# Mutating a minibinder against a GyrI-like domain

Target, a GyrI-like small molecule binding domain-containing protein: MDREKCCPRLDKGEWDKKEFVWEEKPFYRTKYRSAFYIPLNLGGVVKKAMDEISGRDLIPEQVMMLSKEESMFSSTLLVSIKEDAGADDLPREKLSGKYLAMLFEGSYKETGKWVKEIENYLEEKGKRADELLFWYVTCPKCIKRYGGAQTVIFAKTG

Starting design, a 63-residue minibinder: PPPSHQLTMDQKVRMPIEHTERMLREGKRDAAKSFLDETVQGYTNFYGEEVRDLFADIMKRFQ

The two are predicted to dock like this:
């Protein structure tokens, strides 16, 4: 997971303070279990998701794994897939709207501070975050090796 | 309940600790231990080993 193939190292110039306009952007949709907000089986869920996507030849050039918190016990995981009109039984969610992405470096315990930074940035532009999606880029193994993590937070602005 | 990002680490860990304490008061010691061990492992995996210290007192209930 410390290699380019397992854990990507994202460039700030491509992911920080960048606006994305999505129109029915497709994601594989699944859920993972949490204990009072903490993911418990995320690694296994990711592996299964990637197996399902790979088996259907739907791996895109850039895989994004977006967490949407549903409760302190459950989160939705959205894994980006190729734009494909193929008929199949893969559970999907499509996202439409404007999303601001910001890239943060450091421990995931700093997420609250990072959300405040996003909210301040948007407020200066007269906007609000309607929804937050969290891309925890770095797995625990790679965090140990590199001494830190990357997080991309997407804020839906419209 | 508030989103996780609006909570401090102390606020986050208080909830599973109180849940563990409730299970102990209900006489569910084995379930409480299993829940606590899984939770502590999840917190340390995600936030780093140092957060284990926040569980030290409740973990002593099982020594």
């Amino acid at each position: 997971m410390d290699r380019e193939k397992c854990c990507p190292r994202l460039d700030k110039g491509e992911w920080d303070k960048k606006e994305f306009v999505w129109e029915e952007k497709p994601f594989y949709r699944t859920k993972y279990r949490s204990a009072f907000y903490i993911p418990l089986n995320l690694g296994g869920v990711v592996k299964k998701a990637m197996d399902e996507i790979s088996g259907r030849d739907l791996i895109p050039e850039q895989v994004m794994m977006l967490s949407k918190e549903e409760s302190m016990f459950s989160s939705t995981l959205l894994v980006s897939i190729k734009e494909d009109a193929g008929a199949d039984d893969l559970p999907r969610e499509k996202l439409s709207g404007k999303y601001l992405a910001m890239l943060f470096e450091g421990s995931y315990k700093e997420t609250g501070k990072w959300v405040k930074e996003i909210e301040n940035y948007l407020e200066e532009k007269g906007k609000r975050a309607d929804e937050l999606l969290f891309w925890y880029v770095t797995c625990p193994k790679c965090i140990k090796r590199y001494g830190g993590a990357q997080t991309v937070i997407f804020a839906k602005t419209g | 309940p508030p989103p996780s990002h609006q909570l401090t680490m102390d606020q986050k860990v208080r909830m599973p600790i109180e849940h563990t304490e409730r299970m102990l008061r209900e006489g569910k010691r084995d379930a409480a231990k299993s829940f606590l061990d899984e939770t502590v492992q999840g917190y340390t995996n995600f936030y780093g080993e140092e957060v284990r210290d926040l569980f030290a007192d409740i973990m002593k209930r099982f020594q």

The site combines a target loop (A35, F36, Y37, I38, P39, L40) with nearby side chains, including R33, E69, M72, Y108, K109 and Y136. The binder's N-terminal loop runs past target Y37 and E69, its first helix lies against F36, and its second helix meets I38 and Y108.

All structures and binding outcomes here are computed predictions, and none comes from an experiment. Each mutant is compared with its parent, the best design so far, beginning with the starting design. Mutated positions always belong to the binder.

## P1→M, M15→L and F46→Y

Together, these mutations are predicted to reduce affinity. Position 1 still touches target M72, while position 15 keeps F36 and trades Y37 for M72. The new tyrosine retains target I38, P39 and Y108 but exchanges Y136 for P140. Its hydroxyl may shift the ring, although no single mutation can be blamed.

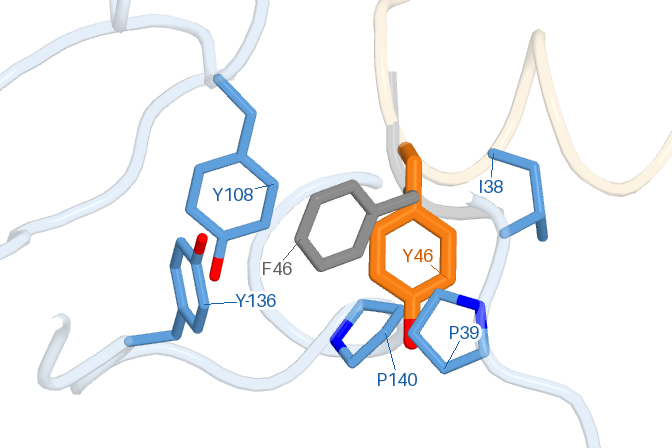
F46→Y beside target I38, P39, Y108, Y136 and P140, with the old side chain gray, the new one orange and target residues blue. Each close-up shows one of several predicted models, with close polar atoms joined by dashes; the description keeps to bonds found in a majority of the models.

## E50→K

This mutant is modelled as about as effective a binder as the parent. Reversing the charge in helix 3 removes a salt bridge to target K109, so that pairing seems to contribute little, as is common for exposed salt bridges.

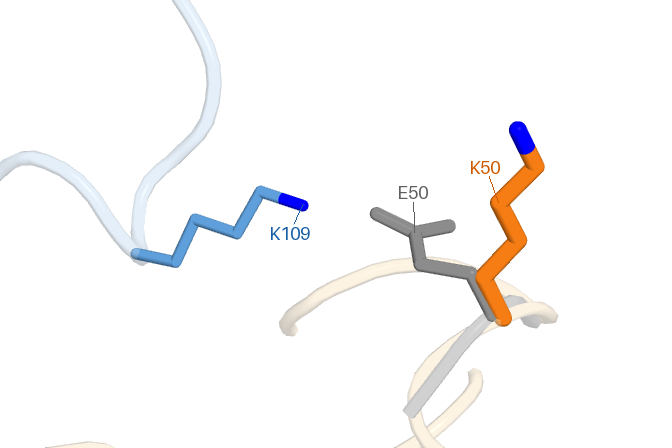
E50→K beside target K109.

## M15→E

The M15→E mutant is expected to bind more weakly than the parent. Methionine in helix 1 lies against target F36 and Y37, whereas glutamate meets F36 and M72. Contacts shift elsewhere too, with binder F46 losing target I38. A carboxylate probably pays a desolvation cost among these nonpolar neighbors.

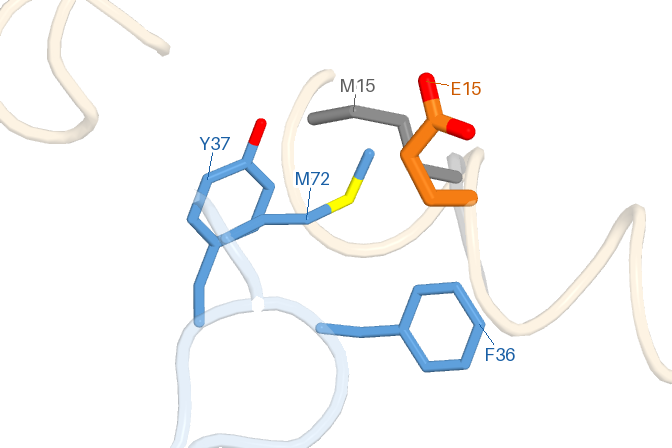
M15→E with target F36, Y37 and M72.

## L7→I, F35→M and E50→L

In the model, this combination appears neutral for binding. Position 7 stays against target Y37 and position 35 against F36, suggesting that other hydrophobic side chains can serve there. The salt bridge to target K109 and the contact between binder P1 and target M72 disappear without evident net cost.

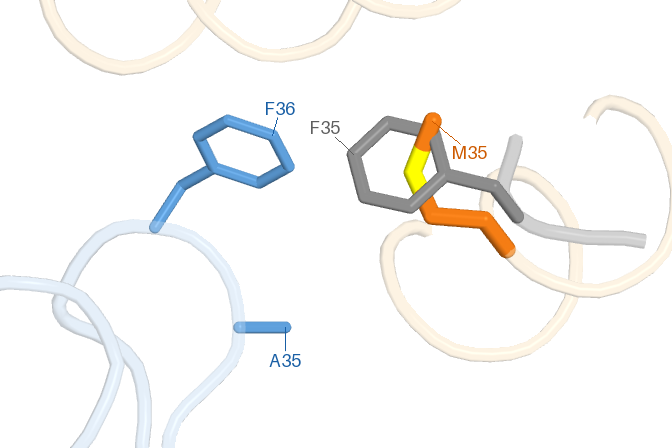
F35→M near target A35 and F36.

## E38→H

The predicted change in binding for E38→H is negligible. Glutamate in helix 2 forms a salt bridge with target R33 and touches L40, while histidine makes no lasting contact. This charge pair also looks dispensable.

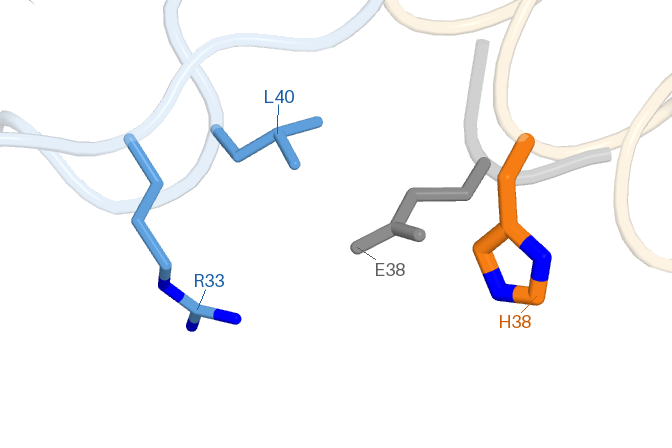
E38→H with target R33 and L40.

## F35→M, Y47→Q and E50→S

For this mutant, we expect far weaker binding than the parent's. The model cannot place it reliably, so its contacts are unknown. F35→M and other replacements of E50 are tolerated in earlier mutants, which casts suspicion on Y47→Q without isolating it. That mutation removes a broad ring lying against target I38, Y108 and K109.

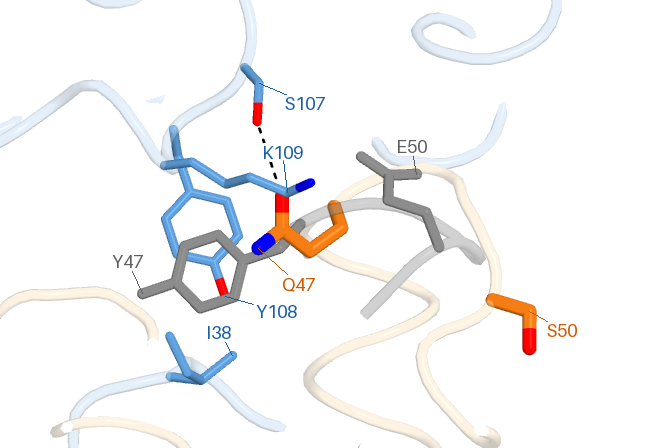
Y47→Q and E50→S near target I38, Y108 and K109.

## S4→L

Compared with the parent, S4→L is predicted to lower affinity. Leucine keeps the contact with target Y37 and the backbone hydrogen bond to E69, and it also reaches I38. However, it cannot make serine's side-chain hydrogen bond to E69, and binder M15 loses target Y37. The added nonpolar contact apparently fails to compensate.

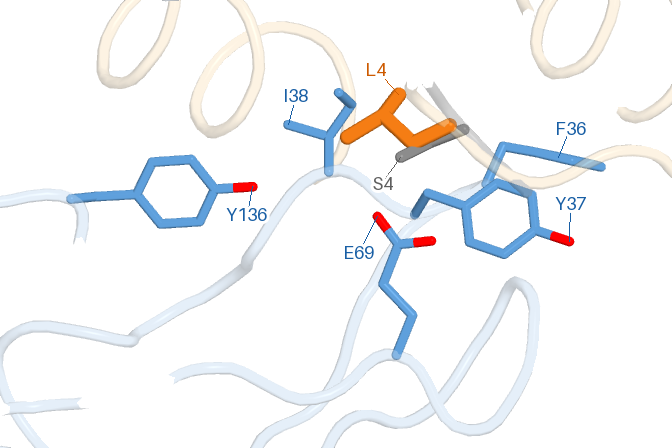
S4→L with target Y37, I38 and E69.

## P16→I

This mutant is modelled as a stronger binder and becomes the parent. Both side chains touch target F36, so the contact changes lie elsewhere. Binder K12 gains target I38, and binder Y43 now rests on target A35 and hydrogen-bonds to its backbone. Binder M15 and F35 lose target Y37 and F36, respectively. Proline lacks the amide hydrogen used in helical hydrogen bonding, so removing it may let helix 1 settle more favorably.

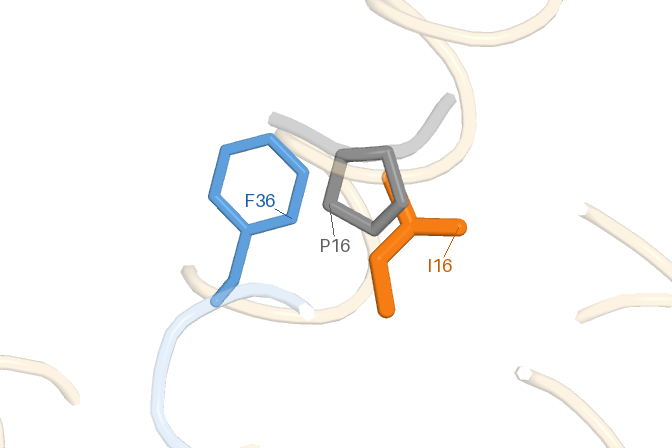
P16→I beside target F36.

## F46→L

The F46→L mutant is expected to bind far more weakly than the parent. Phenylalanine in helix 2 spans target I38, P39, Y108 and Y136, but leucine reaches only I38. The newly gained contacts of binder K12 and Y43 vanish too. Leucine is probably too short to fill this hydrophobic hollow.

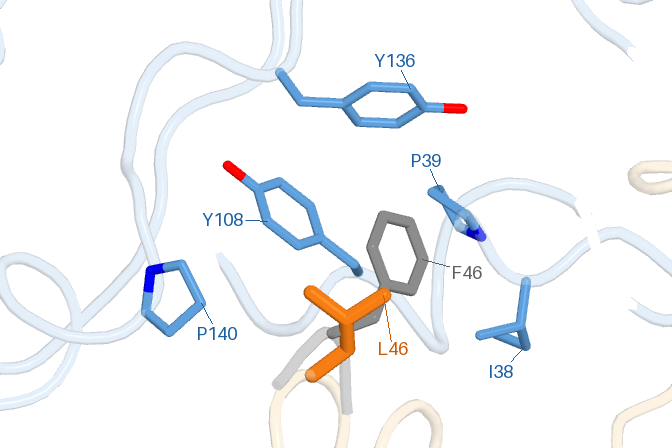
F46→L among target I38, P39, Y108 and Y136.

## P3→A, S4→F and E38→K

Computationally, this combination appears to compromise binding severely, and no reliable complex emerges. In the parent, P3 only grazes target Y37. Phenylalanine at position 4 cannot make serine's side-chain hydrogen bond to target E69, and lysine at 38 could repel target R33. Either might matter, but their effects cannot be separated.

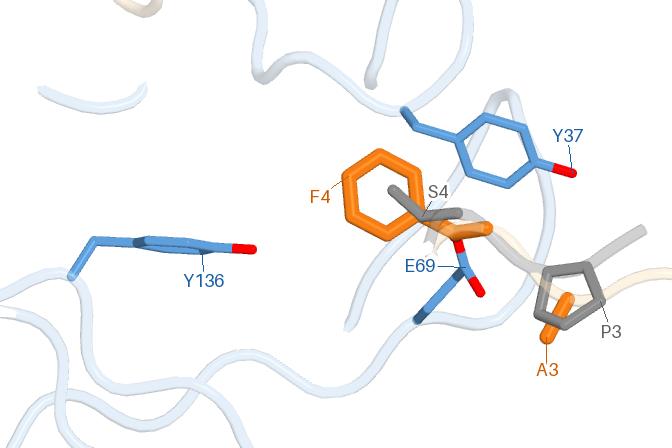
S4→F and P3→A near target Y37, E69 and Y136.

## S4→N

The predicted change in binding for S4→N is an increase, and this mutant becomes the parent. Asparagine gives up the backbone hydrogen bond to target E69, but its side chain hydrogen-bonds to that residue and lies against both it and Y37. Binder K12 also gains target F36. A compact hydrogen-bond donor seems to suit the acidic neighbor.

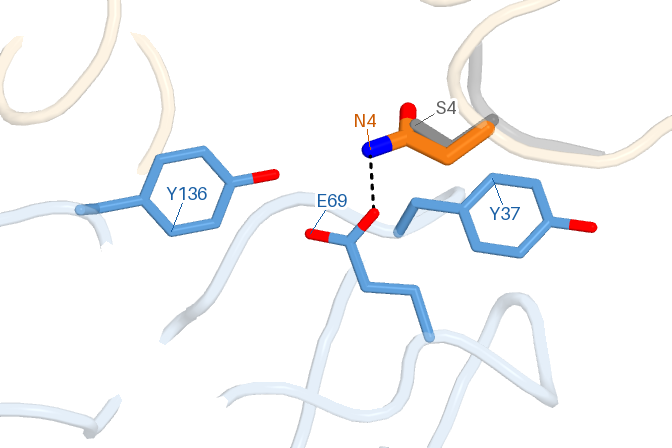
S4→N with target Y37, E69 and Y136.

## F46→V

For F46→V, we expect binding far below the parent's. Valine touches target I38 and Y108 but loses P39 and Y136. As with leucine, a shorter side chain probably leaves the hollow underfilled.

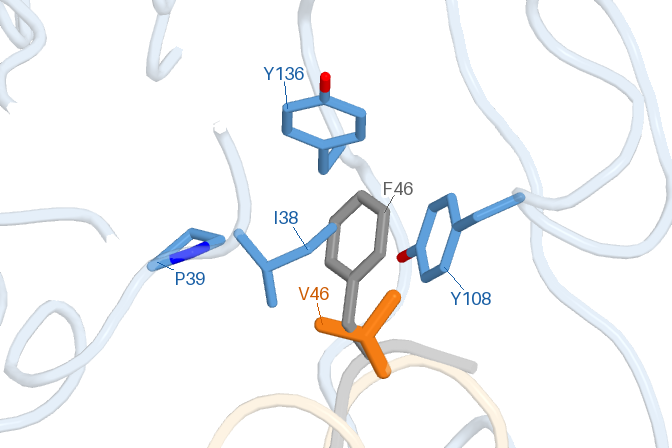
F46→V among target I38, P39, Y108 and Y136.

## N4→S, E18→R and D37→E

These mutations together are predicted to reduce affinity. Serine restores the backbone hydrogen bond to target E69 but packs less against it, and binder K12 loses target F36. Positions 18 and 37 have no persistent target contact before or after. The reversion could explain the decline, but it is not isolated here.

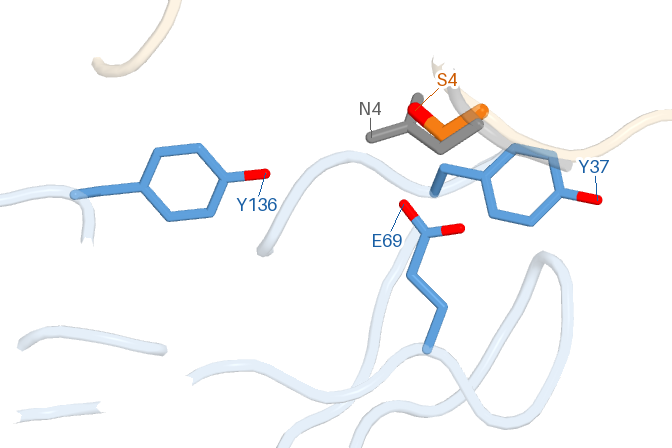
N4→S near target Y37, E69 and Y136.

## E49→T

This mutant is modelled as binding about as well as the parent. Neither side chain at this helix 3 position engages the target consistently, which fits the lack of effect.

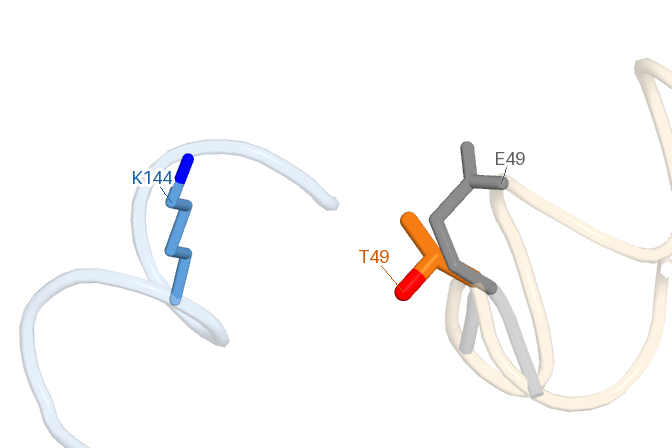
E49→T near target K144.

## K12→Y

The K12→Y mutant is expected to bind far more weakly than the parent, and it cannot be placed with confidence. Lysine in helix 1 lies against target F36 and I38, presumably through its flexible hydrocarbon stem. A rigid ring may not fit that space, though there is no reliable structure to confirm this.

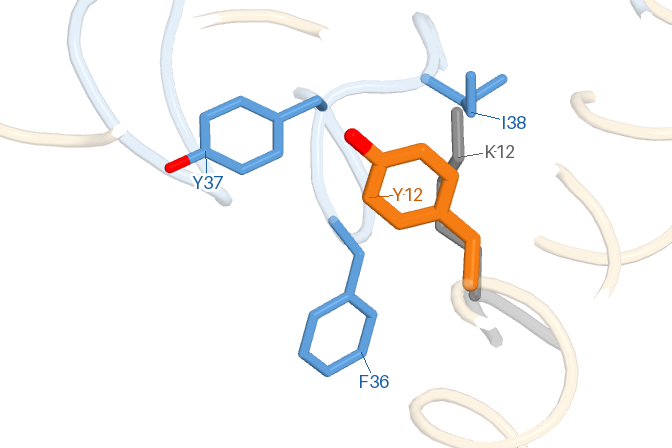
K12→Y beside target F36, Y37 and I38.

## N4→S, I16→A and M59→R

In the model, this combination appears to boost binding, and it becomes the parent. Serine again bonds to target E69 through both backbone and side chain, alanine still touches F36, and position 59 in helix 3 stays away from the target. Binder K12 trades target F36 for Y37, while binder Y43 loses its hydrogen bond to the F36 backbone.

These contacts do not explain the gain. Alanine's strong helix preference could help, but no mutant isolates it. Since N4→S also appears in a combination predicted to weaken binding, the accompanying mutations evidently matter.

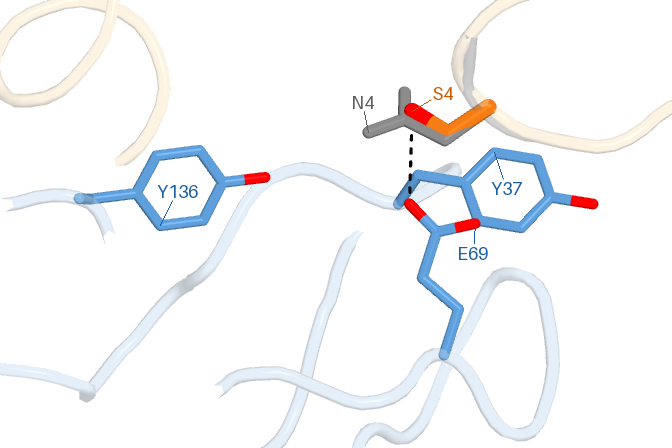
N4→S with target Y37, E69 and Y136.

## M15→L

The predicted change in binding for M15→L is essentially none. Leucine preserves methionine's contact with target F36, so either nonpolar side chain seems adequate.

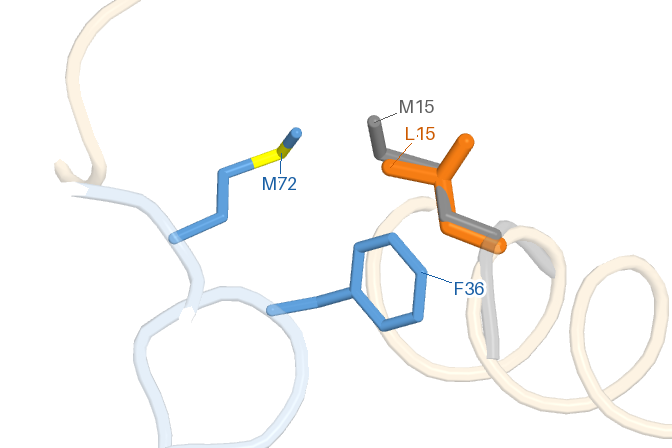
M15→L beside target F36 and M72.

## M15→E

For M15→E, we expect weaker binding than the parent's. Glutamate still touches target F36, so the contacts alone do not explain the loss. Read alongside leucine and the earlier glutamate mutant, it suggests that charge is unwelcome against this ring.

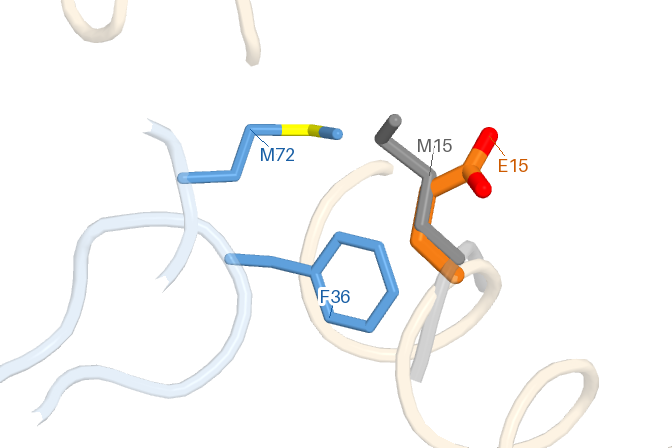
M15→E beside target F36 and M72.

## S4→R, N45→S and F46→M

Compared with the parent, these mutations are predicted to reduce affinity. Arginine keeps target Y37 but loses the hydrogen bonds to E69, and binder P1 and P2 lose their target contacts. Serine at 45 only brushes target P140, where asparagine rests more fully. Methionine reaches the same target residues as F46, though without a flat ring. The loosened N-terminal loop is a plausible cause, but all the mutations remain suspects.

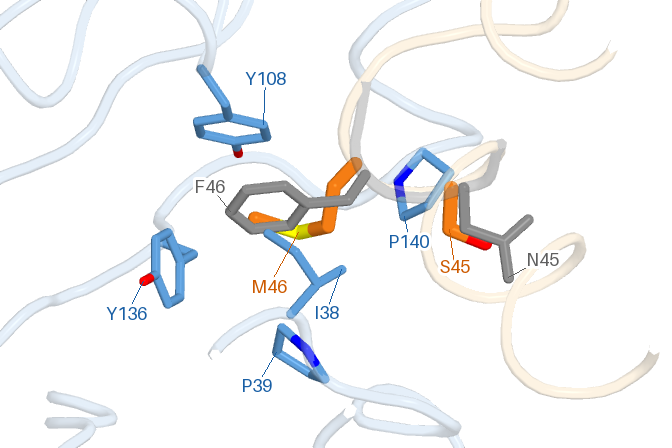
F46→M and N45→S near target I38, P39, Y108, Y136 and P140.

## What this target wants from a binder

The best design comes from the N4→S, I16→A and M59→R mutant: PPPSHQLTMDQKVRMAIEHTERMLREGKRDAAKSFLDETVQGYTNFYGEEVRDLFADIRKRFQ

Because position 4 returns to serine, it differs from the start only by P16→A and M59→R. Its predicted binding is far stronger than the starting design's, and its interface is modelled with confidence.

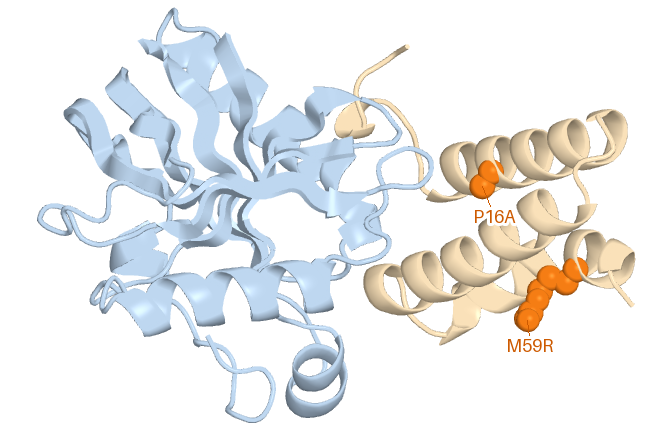
The whole final complex, with the target pale blue, the binder pale orange and side chains that differ from the start as orange spheres.

The predictions favor a binder that wraps the target's A35 to P39 loop in nonpolar surface. Phenylalanine is preferred at binder position 46, among target I38, P39, Y108 and Y136. On less direct evidence, Y47 is worth keeping beside it. Against target F36, position 15 suits methionine or leucine, and position 16 suits isoleucine or alanine over proline. Position 12 favors slender lysine, and position 4 favors serine or asparagine, which can hydrogen-bond to target E69.

The predictions argue against short branched side chains at 46, glutamate at 15, tyrosine at 12 and bulky residues at 4. They leave more freedom at 38, 49 and 50, where single mutations change little even when a salt bridge is lost.